Client: The target is a YCII-related domain-containing protein from Actinomycetes, or possibly one domain of it, and the binder is a nanobody.

Target sequence: MANPTHVLVHRYTPGTGPQEGTTELDAEMRVWAELDAQLRKAGQLVEGWALSDATATFGNTGTAASSQVVFALHAVAVDSDEAAQQLAARMPHLDYGSTTVHPVMS

Starting nanobody: QVQLVESGGGLVQAGGSLRLSCTASGYLFPINAAAWYRQAPGKERELVAAIDSRGSTTYADSVKGRFTISRDNTKNTVSLQMDSLKPEDTAVYYCNAGFIYPPHDIEFEFWGQGTQVTVSS

A model of the two together, with the target as the first chain:
């Protein structure tokens, strides 16, 4: 198993994004499938997770809650921070969500 | 494009066992619900076993007590353990799986290409 170099954290704003039965959703899902295939072919996908809504929050949140929630993660093995950023910029949900890029501490 | 890839089929003698596997690729979201169907020559496709998102299972009467459906969400895999196989179980087995895209909880459904199971007497 390859060791990940970066974790991409994907978020979206609840209530936004393409609706079921639309061509916009079909296009978005095609992009996800293309990215998955490319990453697996290049040996760059270490692991991915789709996440449900959080069921609990612990600790002091600092009161300024983000409107975005995490819905997926990718652990990837790429050659540089720039490569990870380029991958993140290709995510299909960025018009209504976000992706943060986190180098894995070594 | 999502693909469901079946494996584990083949030739086995009556009374034997096989384990079928169905793994999703090209899609990073969890299997929501899944089922195995089978189709013998000259017959209609029939449900064999199903498992829902909560892990609740159902089985065709003809396979109860002999077959066990299970899933591994970490590997995005659904399996069918087939024990005490009979010649009547000979068929092409198809995996069917549903997925949810978390934005809007949108559901998708896909079929595998099928894997042959042959049980000789």
């Amino acid at each position: 198993m390859a060791n990940p170099t970066h974790v991409l954290v994907h978020r979206y704003t609840p209530g936004t994004g393409p609706q079921e039965g639309t061509t916009e959703l079909d296009a978005e899902m095609r992009v996800w499938a293309e990215l998955d295939a490319q990453l697996r072919k290049a040996g760059q996908l270490v692991e991915g997770w789709a996440l449900s809504d959080a069921t609990a929050t612990f600790g002091n949140t600092g009161t300024a809650a983000s409107s975005q929630v995490v819905f997926a993660l990718h652990a990837v093995a790429v050659d540089s921070d720039e490569a990870a950023q380029q991958l993140a910029a290709r995510m299909p949900h960025l018009d209504y969500g976000s992706t943060t890029v986190h180098p894995v501490m070594s | 494009q999502v693909q469901l890839v079946e494996s584990g089929g083949g030739l086995v003698q009556a009374g034997g066992s096989l384990r079928l596997s169905c793994t999703a690729s090209g899609y990073l979201f969890p299997i929501n619900a899944a089922a195995w169907y089978r189709q013998a020559p000259g017959k209609e496709r029939e449900l064999v076993a199903a498992i829902d998102s909560r892990g609740s299972t159902t089985y065709a009467d003809s396979v109860k007590g002999r077959f066990t459906i299970s899933r591994d969400n970490t590997k995005n895999t659904v399996s069918l353990q087939m024990d005490s196989l009979k010649p009547e179980d000979t068929a092409v087995y198809y995996c069917n799986a549903g997925f949810i895209y978390p934005p809007h909880d949108i559901e998708f459904e896909f079929w595998g290409q099928g894997t042959q199971v042959t049980v000789s007497s």

How does the starting design sit?

Consultant: Every structure and effect on binding here is a model's informed guess, and none is measured. Numbering runs sequentially along each chain, without an antibody scheme.

In the binder's CDR1 loop, the Gly26 backbone hydrogen-bonds to target Asp36, Tyr27 touches target Met29, Leu28 meets target Asp36 and His74, and Phe29 lies against target Trp32 and Ala50.

In CDR3, Tyr101 rests on the target's helical Leu25, Glu28, Met29 and Trp32, hydrogen-bonding to Glu28, Trp32 and Tyr96. Binder Pro102 and Pro103 cover target Phe71, with Pro103 also reaching target Tyr12. Binder His104 hydrogen-bonds to the target loop at Thr16 and Gly17, Ile106 meets target Glu20 and Leu25, and Phe108 touches target Met29.

Client: With that as the parent, what do G26S and P103G do?

Consultant: Predicted binding is about the same, so the parent stays. Binder Ser26 still hydrogen-bonds to target Asp36. Binder Gly103 trades proline's contact with target Tyr12 and Phe71 for a backbone hydrogen bond to Tyr12. The pose shifts, and gains and losses may cancel.

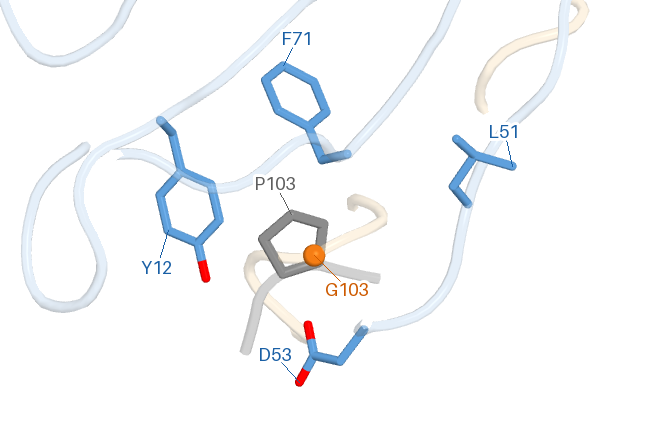
P103G near target Tyr12 and Phe71, with the old binder laid onto the new pose, the old side chain gray, the new one orange and target residues blue. Here and below, any dashes link polar atoms that lie close in one sampled model; only those that persist from model to model count as bonds in the text.

Client: What about L28E with Y101H?

Consultant: Computed binding goes down, and the variant cannot be placed reliably. Glutamate at binder position 28 would put a negative charge near target Asp36, while histidine lacks the reach of Tyr101 toward target Glu28 and Tyr96. Either could be responsible.

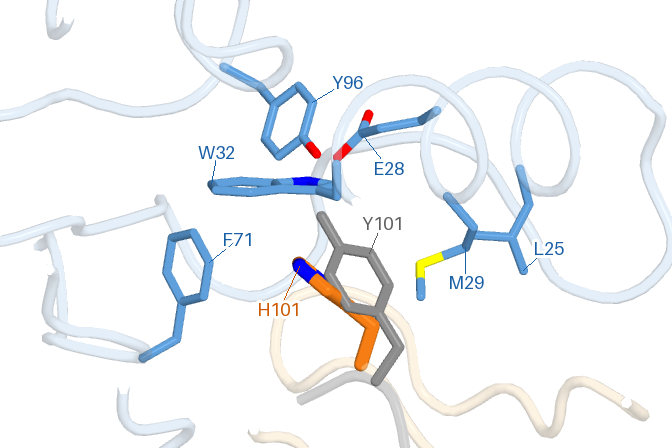
Y101H amid target Glu28, Met29, Trp32 and Tyr96.

Client: And F29I alone?

Consultant: The calculation disfavors it, leaving the pose uncertain. Binder Phe29 lies against target Trp32 and Ala50. Isoleucine is also hydrophobic, so its smaller, branched shape is probably a poor substitute for a flat ring.

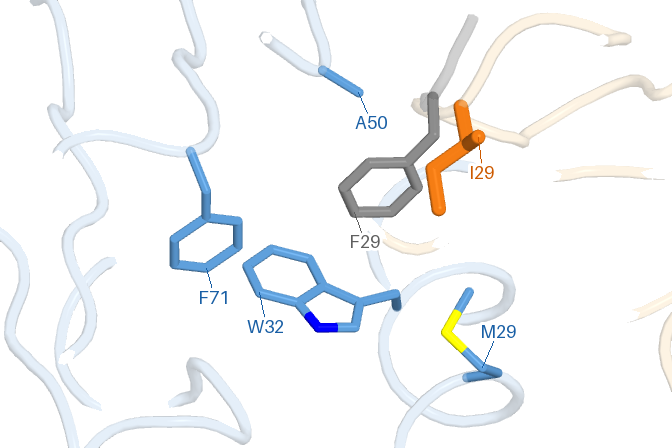
F29I beside target Trp32 and Ala50.

Client: How do Y27E and Y101L fare together?

Consultant: Predicted binding is weaker, with no trustworthy pose. Binder Tyr27 gives up its ring beside target Met29 for a charge, and leucine cannot make the side-chain hydrogen bonds of Tyr101. Their effects cannot be separated.

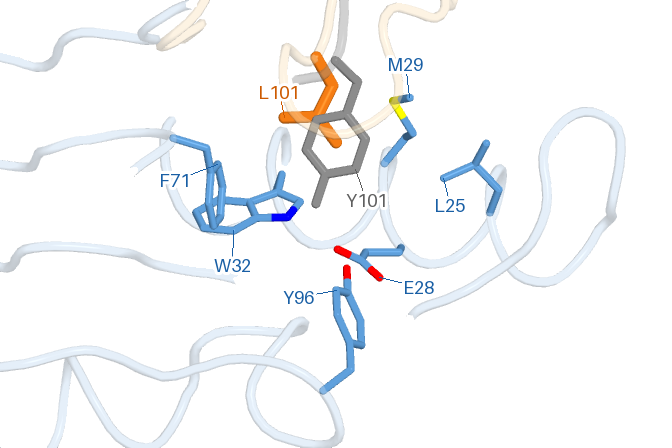
Y101L with target Leu25, Glu28, Met29 and Trp32.

Client: Suppose we make P30Y and P103Y?

Consultant: That pair is disfavored by the calculation, and its placement is doubtful. Binder Pro30 only grazes target Ala50, while Pro103 sits against target Tyr12 and Phe71. Tyrosines may crowd these sites, or losing the prolines may loosen the loops.

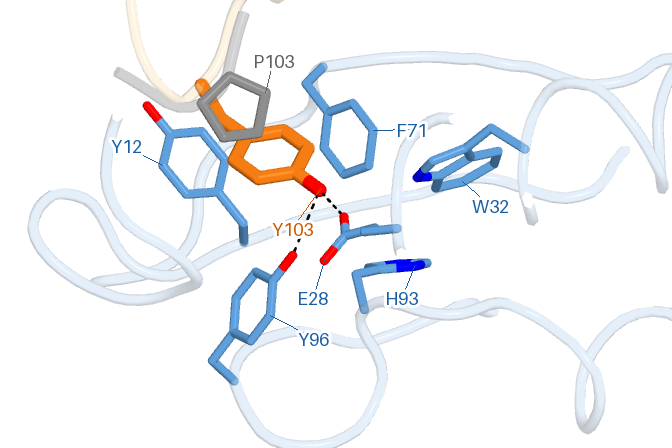
P103Y near target Tyr12, Trp32 and Phe71.

Client: And P103Y with Y101F?

Consultant: Computed binding drops, again without a dependable pose. Phenylalanine keeps the ring of binder Tyr101 but removes its hydrogen-bonding hydroxyl. Since P103Y comes along, this does not establish that the hydroxyl is essential.

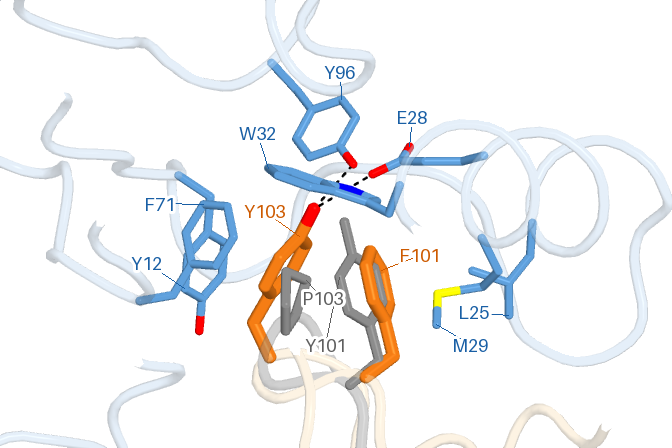
Y101F and P103Y among target Tyr12, Glu28, Trp32 and Phe71.

Client: What happens with L28E and F108L?

Consultant: Predicted binding is weaker, and the model settles on no clear arrangement. Binder position 108 loses its ring against target Met29, and position 28 again brings an acid toward target Asp36. Repulsion is plausible, though L28E is not isolated.

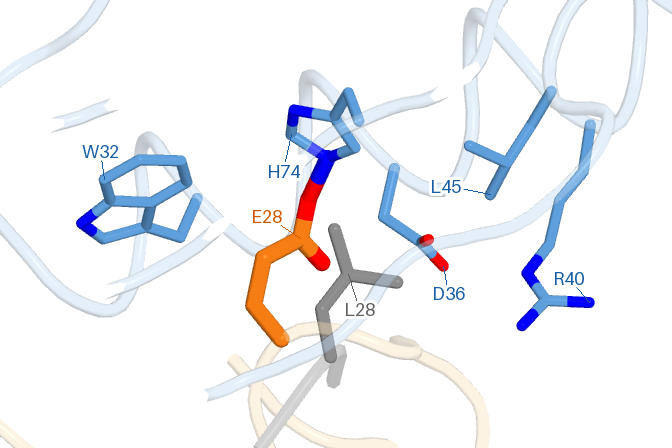
L28E near target Trp32, Asp36 and His74.

Client: What does G26V do?

Consultant: Computed binding goes up, and this becomes the parent. Binder position 26 exchanges its backbone hydrogen bond to target Asp36 for contact with helical Ala33, a natural partner for a small nonpolar side chain. Binder Leu28 also reaches target Ala72, and Ile106 reaches target Gln19, so some benefit may come from resettling the loops.

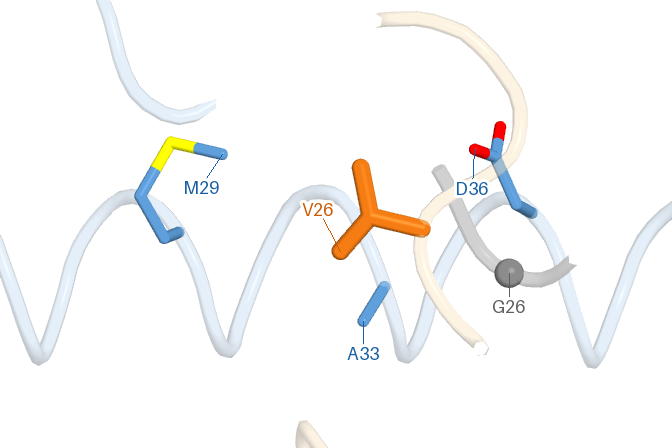
G26V beside target Met29, Ala33 and Asp36.

Client: From there, what about F29V?

Consultant: It is disfavored by the calculation, and no reliable pose emerges. In this parent, binder Phe29 touches target Met29, Trp32 and Ala50. As with isoleucine, a smaller branched side chain seems unable to replace the ring.

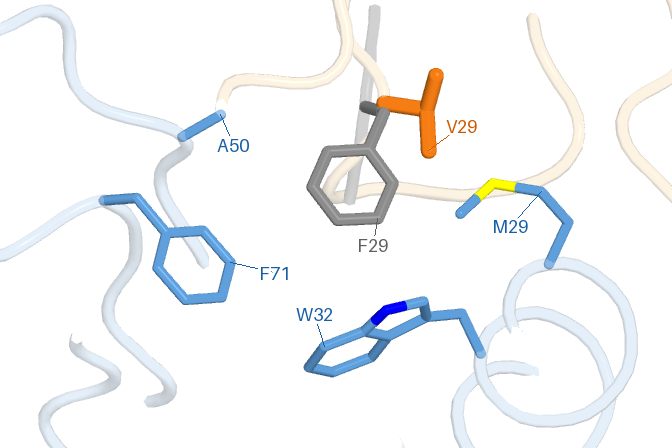
F29V with target Met29, Trp32 and Ala50.

Client: And I106F?

Consultant: Predicted binding is stronger, so the change is carried forward. Binder Phe106 meets the same target residues as isoleucine, Gln19, Glu20 and Leu25, perhaps covering them more fully. Elsewhere, binder Gln3 and the Ala24 backbone gain hydrogen bonds to target Arg30 and Arg40 respectively, although Tyr101 loses its bond to target Trp32.

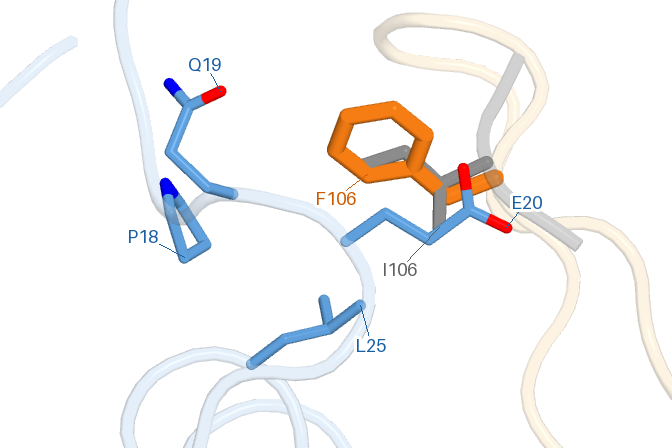
I106F near target Gln19, Glu20 and Leu25.

Client: How about L28F with F106K?

Consultant: Computed binding falls sharply, and the pose is unresolved. In the current parent, binder Leu28 nestles between the target's helical Trp32 and the strand residues Gly48, Trp49, Ala72 and His74, with backbone hydrogen bonds to target Asp36 and Ala50. A ring might disturb that fit, while lysine at binder position 106 brings a charge toward target Leu25. Both remain suspects.

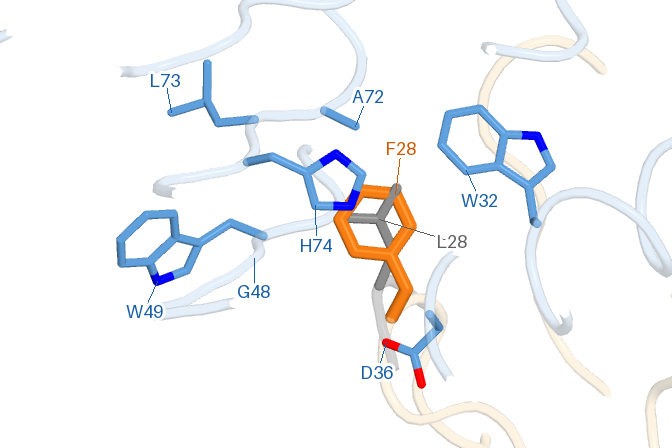
L28F among target Trp32, Gly48, Trp49, Ala72 and His74.

Client: What does G98L do on its own?

Consultant: Predicted binding is weaker. Neither residue at this CDR3 position touches the target consistently, yet binder Gln3 loses its bond to target Arg30, and Tyr27 loses contact with target Glu47 and Gly48. The effect is presumably indirect.

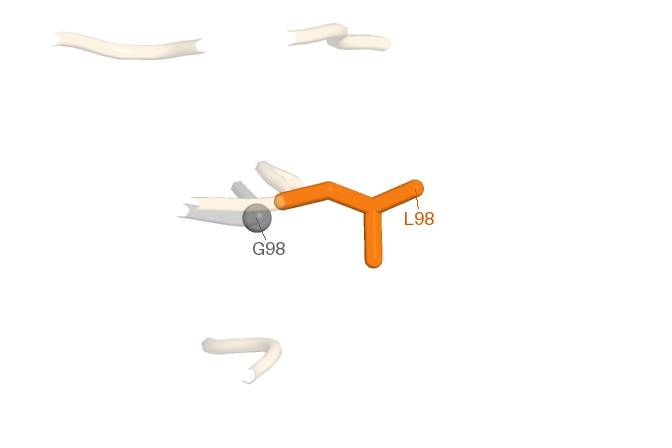
G98L, with no target residue close enough to be drawn.

Client: And Y27F together with L28F?

Consultant: The calculation disfavors them. In the parent, binder Tyr27 lies along target Asp36, Arg40, Leu45, Glu47 and Gly48, hydrogen-bonding to Glu47 and, through its backbone, to Asp36. Phe27 instead meets target Met29 and Ala33. Binder Phe28 keeps leucine's neighbors but loses the backbone bonds. The ring evidently can fit, but CDR1 loses polar anchoring, and either change could cause that.

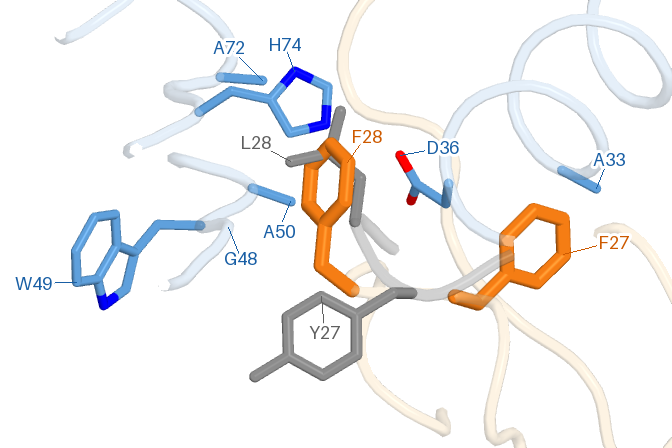
L28F and Y27F near target Ala33, Asp36, Gly48 and His74.

Client: What about D105V?

Consultant: Computed binding goes down. Binder position 105 has no stable target contact before or after. Hydrogen bonds to target Arg30, Arg40 and Glu47 disappear while others form to target Trp32 and Tyr12, so the contacts give no clear explanation.

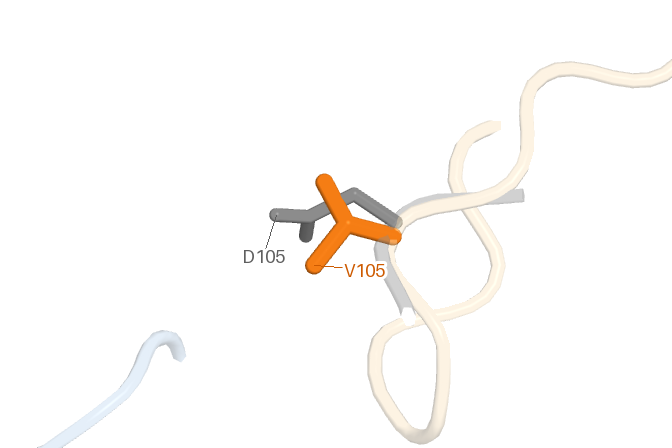
D105V, with no target residue within drawing range.

Client: What happens with Y101A?

Consultant: Predicted binding is weaker. Of the helical patch under binder Tyr101, alanine reaches only target Met29, and the hydrogen bonds to target Glu28 and Tyr96 vanish. Binder Tyr27 also loses its bond to target Glu47. This single change supports a real role for the tyrosine, probably through both ring and hydroxyl.

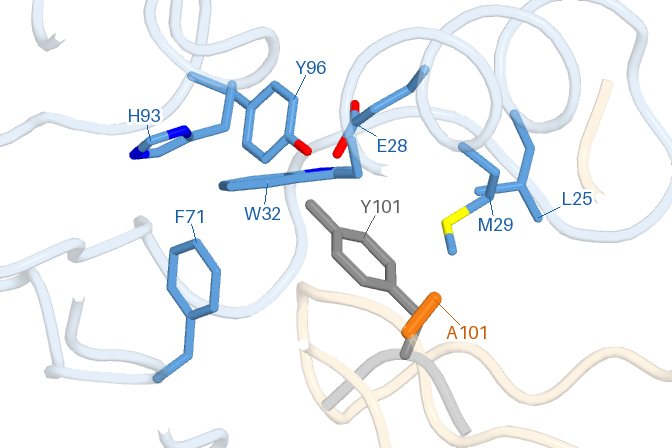
Y101A with target Glu28, Met29, Trp32 and Tyr96.

Client: Suppose G98L is combined with F106Q?

Consultant: Predicted binding is much stronger, and both changes enter the parent. Binder Gln106 retains contact with target Glu20 and Leu25 and hydrogen-bonds to the backbone of Pro18 and Glu20. An amide suits a loop with exposed backbone groups. Binder Leu98 still makes no steady contact, and since G98L alone is disfavored, glutamine probably drives the gain, at least alongside Leu98. The gain comes despite binder Glu107 approaching the like-charged target Glu20.

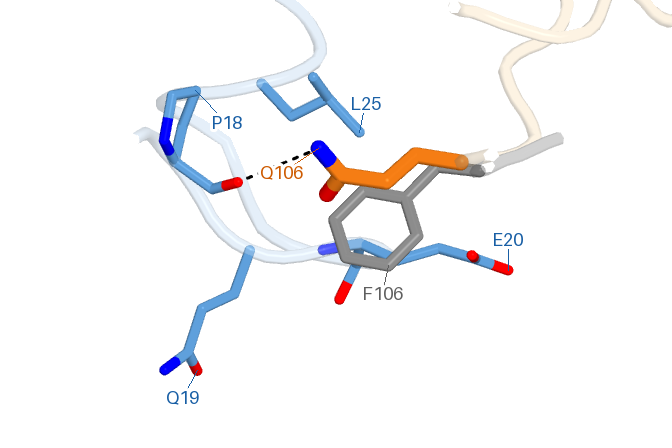
F106Q beside target Pro18, Gln19, Glu20 and Leu25.

Client: And then Q106L with E109D?

Consultant: The pair is favored by the calculation and becomes the parent. Binder Leu106 replaces glutamine's hydrogen bonds with nonpolar contact against target Pro18, while still meeting Glu20 and Leu25. Binder position 109 has no lasting target contact with either acid. Those hydrogen bonds therefore seem dispensable, though neither change can claim the improvement alone.

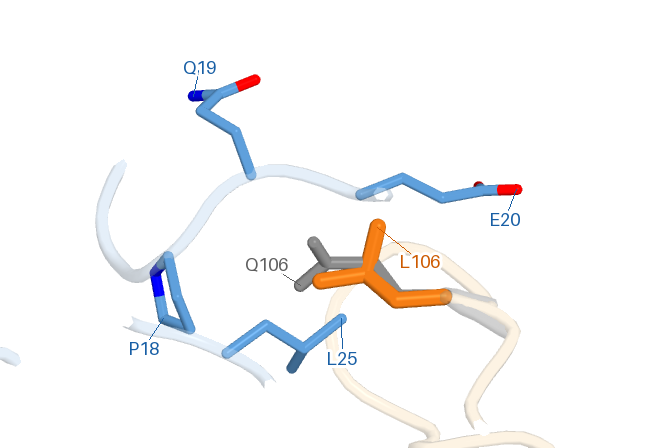
Q106L beside target Pro18, Glu20 and Leu25.

Client: How do L28I and P103D fare?

Consultant: Computed binding goes down steeply. Binder Ile28 keeps leucine's contacts and adds a backbone bond to target Ala50. Binder Asp103 stays against target Tyr12 and Phe71 and hydrogen-bonds to Tyr96, but sits close to target Glu28. Repulsion in these aromatic surroundings is a plausible cause, although the isoleucine cannot be cleared.

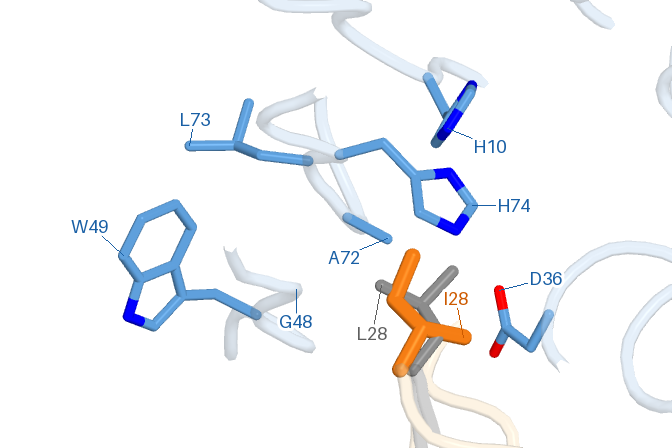
L28I among target Asp36, Gly48, Trp49, Ala72 and His74.

Client: What about F108Y?

Consultant: Predicted binding is far weaker. Binder Tyr108 keeps phenylalanine's contact with target Met29, adds Leu25 and Asp26, and hydrogen-bonds to that aspartate. Binder Phe110 loses contact with target Ala33, but the contacts do not explain so large a drop. An added hydrogen bond is no guarantee of improvement.

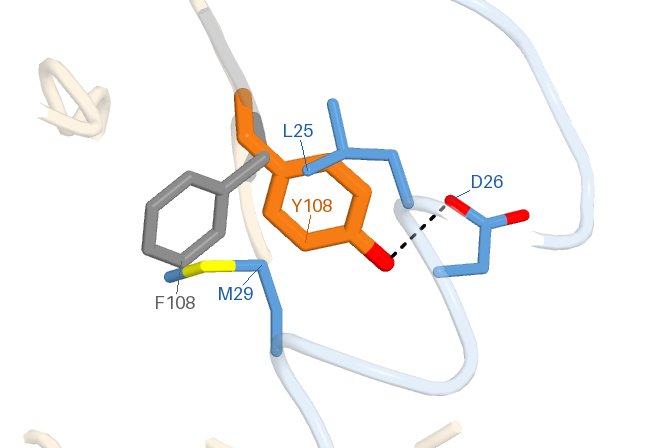
F108Y near target Leu25, Asp26 and Met29.

Client: Which design comes out best overall?

Consultant: The one carrying G26V, G98L, I106L and E109D relative to the start. Its predicted binding is far stronger, and its interface is modelled with confidence.

Final nanobody: QVQLVESGGGLVQAGGSLRLSCTASVYLFPINAAAWYRQAPGKERELVAAIDSRGSTTYADSVKGRFTISRDNTKNTVSLQMDSLKPEDTAVYYCNALFIYPPHDLEFDFWGQGTQVTVSS

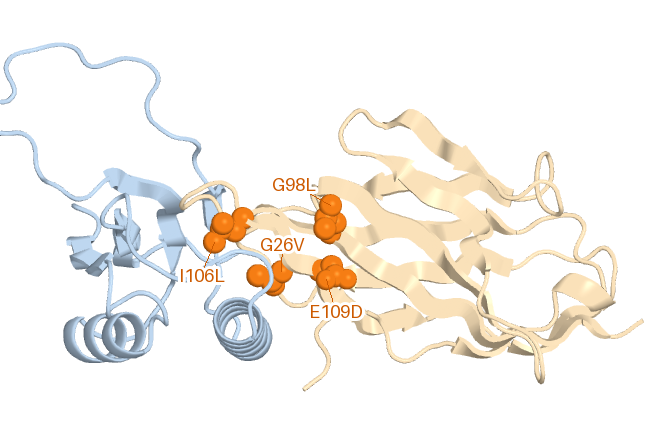
The whole final complex, with the target pale blue, the binder pale orange and side chains that differ from the start as orange spheres.

Client: So what does this target want from a binder?

Consultant: The predictions favor two loops gripping the helix around target Met29 and Trp32 and the neighboring strands. In the binder's CDR1, they favor a small nonpolar Val26 against target Trp32 and Ala33, Tyr27 with a hydroxyl for target Glu47, Leu28 tucked between helix and strands, and an aromatic Phe29 against target Trp32.

In CDR3, they favor Tyr101 bonding to target Glu28 and Tyr96, compact prolines at 102 and 103 over target Phe71, and Phe108 against target Met29. His104 and Phe110 also make contact but are untested. Binder position 106 accepts varied uncharged side chains, with glutamine or leucine alongside Leu98 in the best-predicted designs.

The calculation argues against shrinking binder Phe29 or Tyr101 and against adding a hydroxyl at 108. Less certainly, because the evidence comes from paired changes, it disfavors acids at binder positions 27, 28 and 103, phenylalanine at 28, tyrosine at 103 and lysine at 106. Even positions without target contacts, such as 98 and 105, can alter predicted binding, so each change needs judging within its own parent.